Student: The target is a VOC family protein from Alphaproteobacteria. Its site is a patch of helices and neighbouring loops, and the binder is a nanobody.

Target sequence: MMQLTPFLPVRDVEEAVRFYEAVLGFKCTARRAGYAHLKRDQVALRIISAAAGKDMGSPDSQLHLYVDVDDVDQLYNELKEALSELPENRCKPLFNTTYGRREFHVIDNDVTLISFGSPQKREFE

Starting nanobody, numbered sequentially rather than by an antibody scheme: DVQLQASGGGSVQAGGSLRLSCVASQNIRDFAWMGWYRQVPGSQRERVALIVGSETDYAGSVEGRFTISRDNAKNSIYLQMNNLKPEDSAVYYCRAYDGRSYWGQGTQVTVSS

Predicted starting complex, target first:
């Protein structure tokens, strides 16, 4: 095994590509009808058209991705102009977790939750 | 280069209505989001309304009175402002975002009591 690349169902592929490129700094590396491949660093995503009639807003169908980041503070500071303008429920700013990670969270236009995290630095480091 | 042209400002008495328009020089589907902002002298620019994907979002001070809308065929967004109050007086700006921020020139809204 070398890598896992998730499929993300979306209501509008071009709209989703614009969001991931502009807000999260991905690059679209392949595109065709109903499909796009996005990449940033070692992270890749496959954007696909959702099935007709799929309830994208259902909590039971929410996807949750965790992205390991080497410096989550640096990434957040890069993205914060776009993230700070999203509706309040679409972004959780940087915080320290109870399980030793420092994170921020983003919800995309199709209710996929993406967490970005790094190891929490020790206070005397 | 992206150009945004805002219009529709003016003077109105409290309780009145105005409709702002913002026309983009390119297809507005190329933006991740667009919005309306306002600024009074001496204050920070405040987001008033946002449209992102199929979602709209409003500042609490204008919710229920203002409505953002989009017309892809005209490459335009609008702000319908109803039940205007003197505290809504400001310069209003439209903004588009595609990884870079683009701002229209301001349009003045003045609401007299």
């Amino acid at each position: 095994m070398m890598q896992l690349t998730p499929f993300l169902p979306v209501r509008d592929v071009e709209e989703a590509v614009r969001f991931y490129e502009a807000v999260l700094g991905f690059k679209c590396t392949a595109r065709r009808a109903g499909y796009a491949h996005l990449k940033r660093d070692q992270v890749a995503l496959r954007i696909i058209s959702a099935a007709a009639g799929k309830d994208m807003g259902s909590p039971d169908s929410q996807l949750h991705l965790y992205v390991d980041v080497d410096d989550v503070d640096q990434l957040y500071n890069e993205l914060k102009e776009a993230l700070s303008e999203l509706p309040e429920n679409r972004c959780k700013p940087l915080f320290n977790t109870t399980y030793g990670r420092r994170e921020f969270h983003v919800i995309d236009n199709d209710v996929t939750l993406i967490s970005f995290g790094s190891p929490q630095k020790r206070e005397f480091e | 280069d992206v150009q945004l042209q805002a219009s529709g400002g003016g003077s109105v008495q409290a309780g009145g209505s105005l409709r702002l328009s913002c026309v983009a020089s390119q297809n507005i589907r190329d933006f991740a989001w667009m919005g309306w902002y306002r600024q009074v002298p001496g204050s920070q620019r405040e987001r008033v309304a946002l449209i992102v994907g199929s979602e709209t979002d409003y500042a609490g001070s204008v919710e229920g009175r203002f409505t953002i809308s989009r017309d892809n065929a005209k490459n335009s967004i609008y702000l319908q402002m109803n039940n205007l109050k003197p505290e809504d007086s400001a310069v209003y700006y439209c903004r588009a975002y595609d990884g870079r921020s683009y701002w229209g020139q301001g349009t003045q809204v003045t609401v007299s009591s």

How do they meet?

Tutor: All the structures and effects on binding here are computed predictions, not laboratory measurements. In the binder's CDR1, R29 and D30 form salt bridges with target D12 and R18. From CDR2, L50, V52, E55 and D57 surround target P87, and E55 also pairs with target R90. Binder W33, Y37 and R47 gather around target E85. In CDR3, R95 bridges to target E81 and E85, while Y97 rests on target A22 and A82.

Student: Each round edits the best binder so far, which we call the reference. What does D30R do?

Tutor: It is predicted to leave the complex about as stable as before. This CDR1 aspartate pairs with target R18, whereas arginine only grazes it, suggesting that the salt bridge contributes little on balance. The starting design remains the reference.

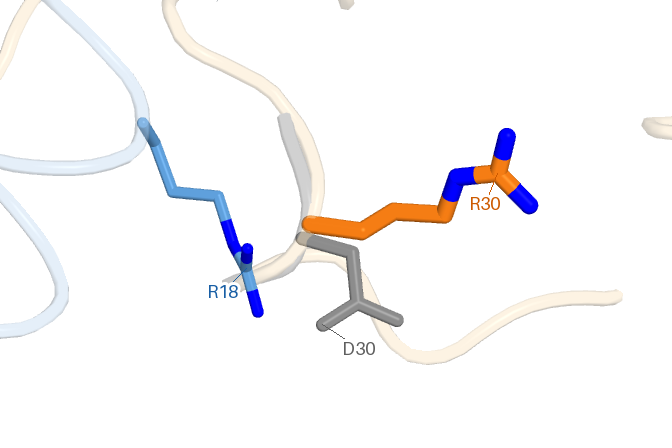
D30R beside target R18, with the old side chain in gray, the new one in orange and target residues in blue. Here and below, any dashes link polar atoms that lie close in one sampled model; the discussion ignores those that don't recur across predictions.

Student: What about G99T, in CDR3?

Tutor: G99T is predicted to destabilize the complex greatly. Threonine rests against target A22, which glycine hardly reaches, and binder R95 gains packing with target E85. However, binder V52 and E55 lose their packing against target P87. A side chain here may shift how the whole nanobody sits.

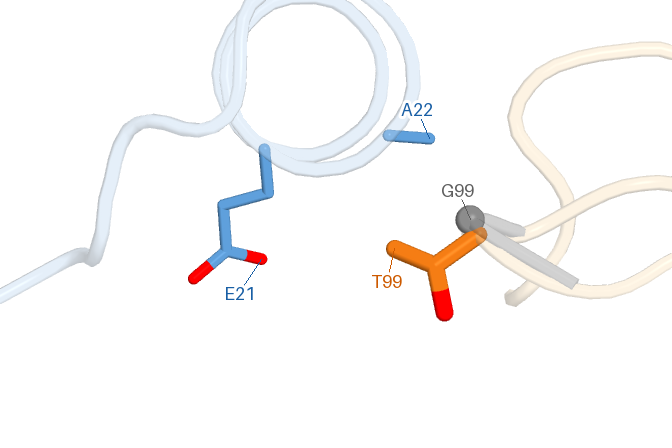
G99T with target E21 and A22.

Student: And W33F+Y97I+S101V together?

Tutor: A large destabilization is predicted. The edits replace the aromatic residues lying on target E85, A22 and A82, along with a serine at the fringe of target E81. The variant cannot be placed reliably, so its contacts are unknown, and this round cannot assign blame to one edit.

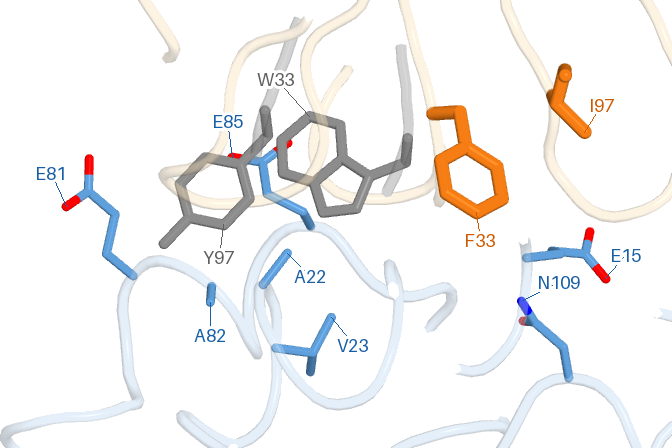
W33F and Y97I among target residues including A22, A82 and E85.

Student: What happens with Y97I alone?

Tutor: That too is predicted to destabilize the complex severely, leaving no dependable binding arrangement. Tyrosine spans target A22 and A82, whose small side chains leave room for a broad ring. The shorter, branched isoleucine probably cannot cover both helices, which could be enough to explain the previous round.

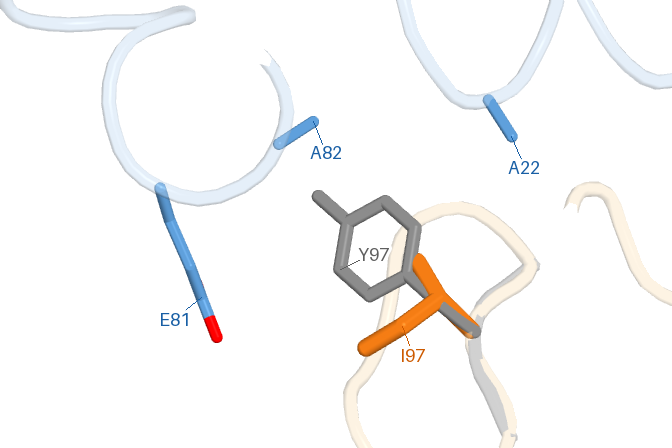
Y97I laid onto the reference's pose, with target A22, E81 and A82.

Student: How does D30Y+A32E+W33V fare in CDR1?

Tutor: The set is predicted to be strongly destabilizing. It removes the salt bridge to target R18 and the ring on target E85, and puts a charge where alanine sits near target R18, F19, A22 and V23. Glutamate may suit that partly nonpolar spot poorly, but there is no trustworthy pose, and the edits are not separated.

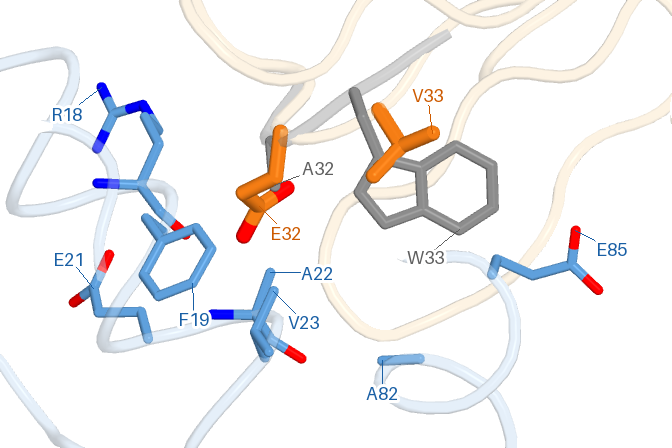
A32E and W33V laid onto the reference's pose, near target R18, F19, A22, V23 and E85.

Student: What does D98I do in CDR3?

Tutor: It is predicted to destabilize the complex sharply. The aspartate only brushes target A22, and the variant's placement is uncertain, so contacts do not explain this. Perhaps aspartate supports the loop's shape.

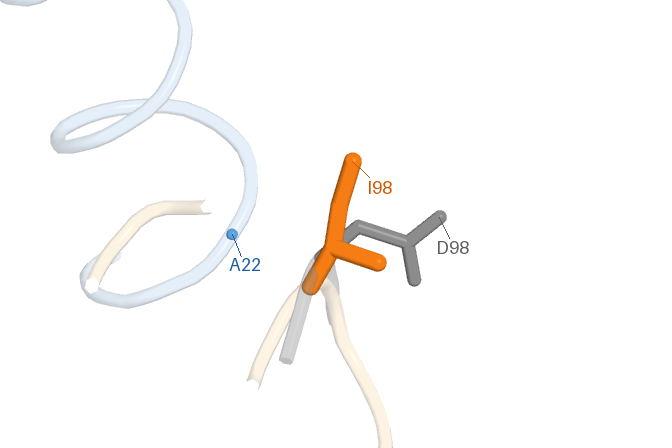
D98I beside target A22.

Student: And V52I, in CDR2?

Tutor: V52I is predicted to stabilize the complex. Isoleucine keeps valine's contact with target P87 and also reaches target F19, while binder R47 gains a salt bridge to target E85. One extra carbon probably fills nonpolar space while preserving valine's branched shape. This edit is carried forward in the new reference.

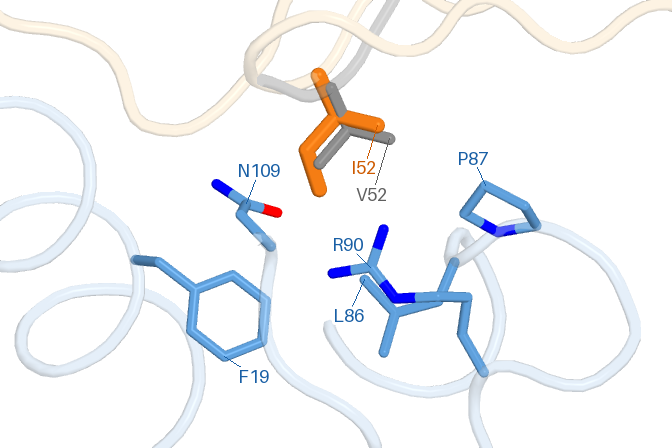
V52I with target F19, L86, P87, R90 and N109.

Student: On that reference, what comes of S54Q+E55Q+G99L?

Tutor: The prediction is a much less stable complex. Binder Q54 lies against target R11 and hydrogen bonds to target E15, both of which serine scarcely meets. Binder Q55 trades the salt bridge to target R90 and packing on P87 for hydrogen bonds to target N89 and R90 and packing on R90. Binder L99 meets target A22, and binder R47 loses its bridge to target E85. The lost charge pairs or the bulk at position 99 might outweigh the new bonds.

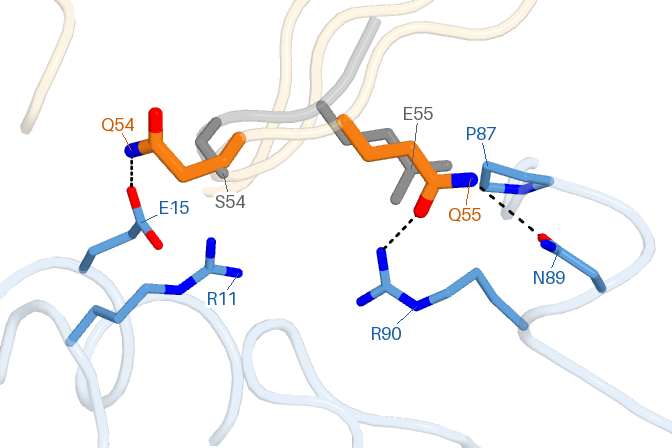
S54Q and E55Q with target R11, E15, P87, N89 and R90.

Student: What about G99V by itself?

Tutor: Valine is predicted to destabilize the complex greatly. It closes the gap to target A22, while binder D30 loses its bridge to target R18. That bridge seemed dispensable earlier, so I infer that the loop needs glycine's small size or backbone freedom, which also fits the threonine and leucine variants.

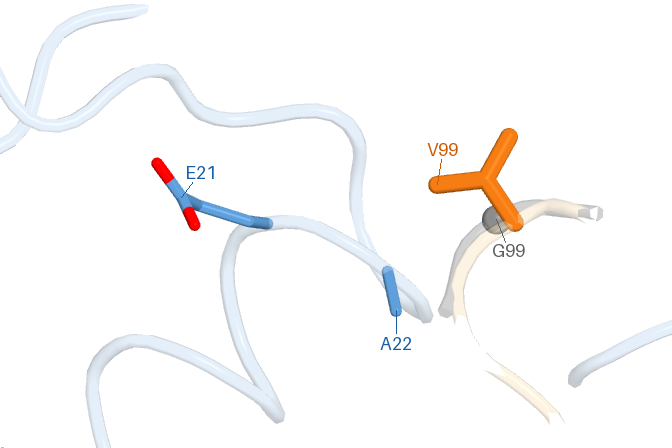
G99V with target E21 and A22.

Student: How does S101R, further along CDR3, turn out?

Tutor: Strong destabilization is predicted. Arginine packs and forms a salt bridge with target E81, which serine only skims, and binder W33 gains contacts with target V23, A82 and L86. Against that, binder R47 loses its bridge to target E85. That loss may matter, but the contacts do not readily explain so large a setback.

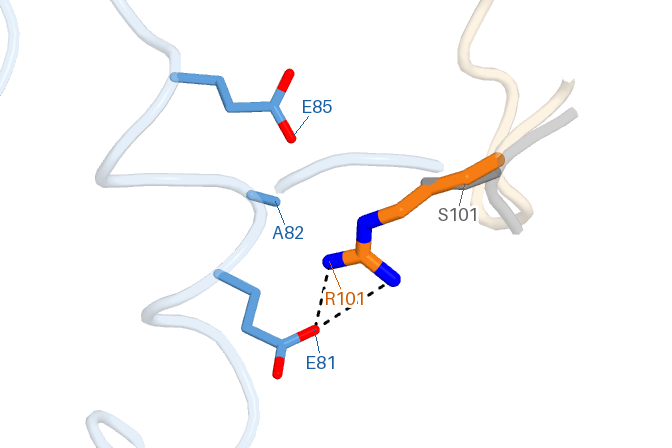
S101R with target E81, A82 and E85.

Student: And W33I+G53T+D57I?

Tutor: Together they are predicted to destabilize the complex severely. In the reference, binder W33 lies on target E85, binder D57 on target P87, and binder G53 just reaches target E15 and N109. Losing the ring or crowding the CDR2 turn could be responsible, but no reliable pose emerges to decide it.

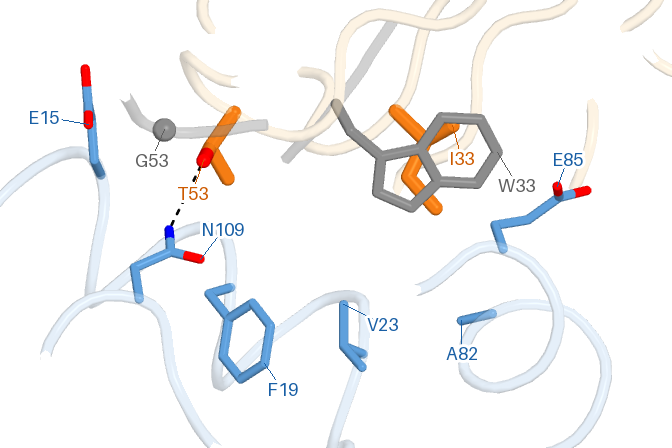
G53T and W33I with target residues including E15, E85 and N109.

Student: What does R29Y do in CDR1?

Tutor: It is predicted to weaken the complex greatly. Tyrosine hydrogen bonds to target D12 and R18 and lies against target E14 and R18. However, arginine's salt bridge to target D12 disappears, as does the one from binder D30 to target R18. Neutral contacts apparently do not compensate for losing both on this charged patch.

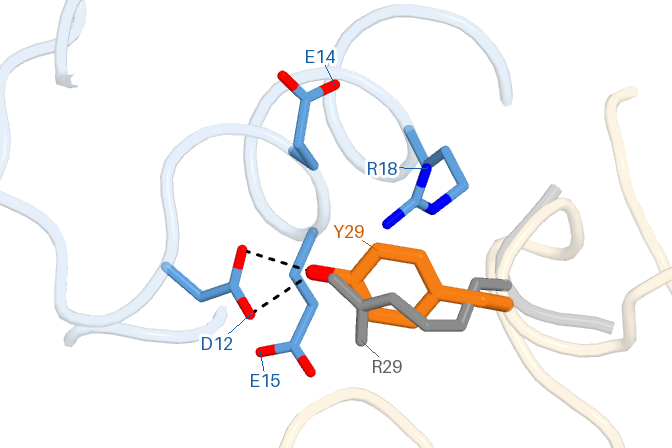
R29Y with target D12, E14, E15 and R18.

Student: What about R29Q+A32S+Y97I?

Tutor: This combination is predicted to be heavily destabilizing, and its binding arrangement is unresolved. It removes the charge facing target D12, adds a hydroxyl where alanine now rests on target R18, and takes the ring off target A22 and A82. Y97I was damaging alone, so we learn little about the other two edits.

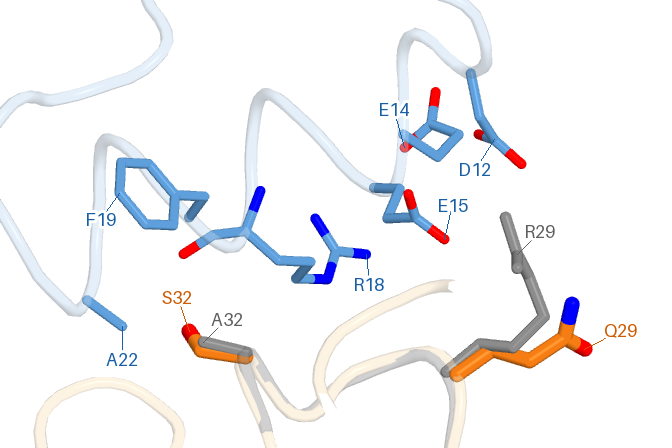
R29Q and A32S laid onto the reference's pose, near target D12, R18, F19 and A22.

Student: And E55I, in CDR2?

Tutor: E55I is predicted to destabilize the complex by a wide margin. Glutamate lies on target P87 and pairs with target R90, whereas isoleucine makes only glancing contact with target R90 and N109. This suggests that the position needs a negative charge, consistent with the round containing E55Q.

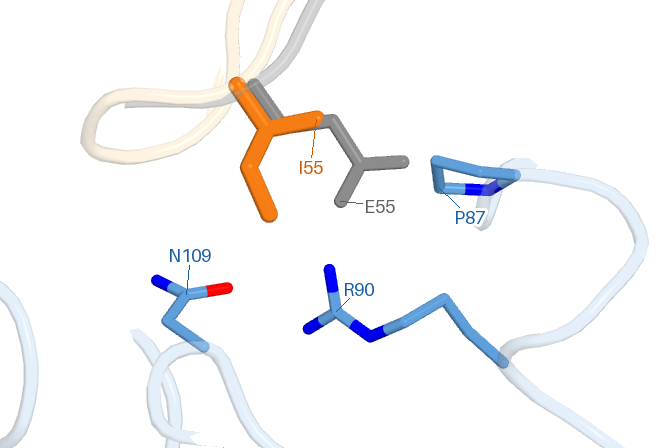
E55I with target P87, R90 and N109.

Student: What happens with A32L?

Tutor: A large loss of complex stability is predicted, with no credible pose for the variant. This CDR1 alanine sits directly against target R18, so there is probably too little room for leucine. Crowding would also fit the earlier set containing A32E.

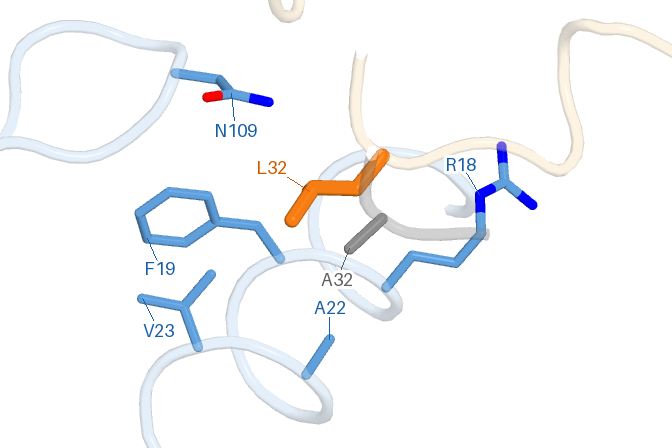
A32L with target R18, F19, A22, V23 and N109.

Student: How about W33F+S54R+E55D?

Tutor: These edits are predicted to stabilize the complex, and all three join the reference. Binder F33 keeps a ring on target E85 and adds contact with target A82. Binder D55 gives up packing on target P87 but retains the bridge to target R90. Binder R54 lies against target R11, which serine hardly reached, although this brings two positive charges close. No edit is isolated, so the credit belongs to the set.

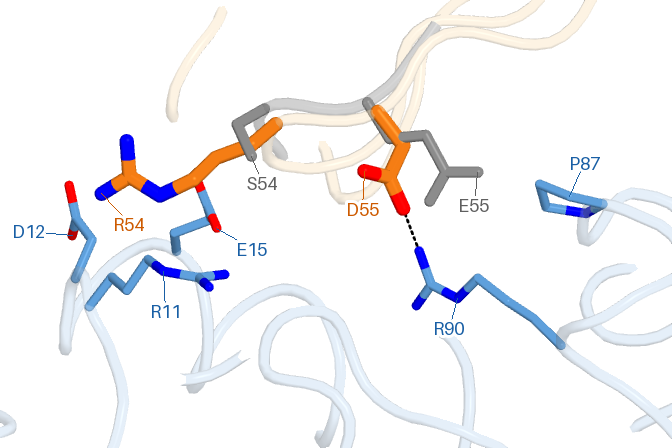
S54R and E55D with target R11, D12, E15, P87 and R90.

Student: Which design is best overall?

Tutor: The one carrying W33F+V52I+S54R+E55D. It is predicted to form a far more stable complex than the starting design, with a confidently modelled interface.

Final sequence: DVQLQASGGGSVQAGGSLRLSCVASQNIRDFAFMGWYRQVPGSQRERVALIIGRDTDYAGSVEGRFTISRDNAKNSIYLQMNNLKPEDSAVYYCRAYDGRSYWGQGTQVTVSS

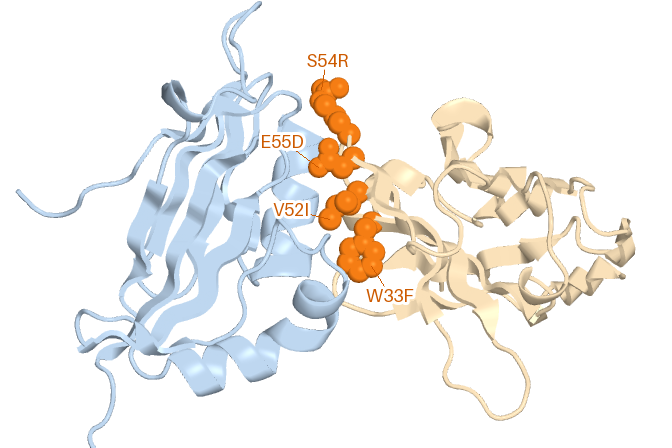
The whole final complex, with the target in pale blue, the binder in pale orange and side chains that differ from the start as orange spheres.

Student: So what does this target want from a binder?

Tutor: The predictions favor snug nonpolar packing bordered by charge pairs. Binder I52 reaches target F19 and P87, with binder L50 and D57 also against that proline. Binder Y97 covers target A22, E81 and A82, and an aromatic residue at position 33 meets target A82 and E85. Around these, the favored design has R29 facing target D12 and an acid at position 55 facing target R90. Binder Y37, R47 and R95 all hold target E85, though no round edits them.

The predictions argue against enlarging binder A32 or G99, putting isoleucine at 97 or 98, putting arginine at 101, or removing the charge at 29 or 55. Extra contacts alone are a poor guide: several variants gain them locally, lose others elsewhere, and are predicted to bind much more weakly.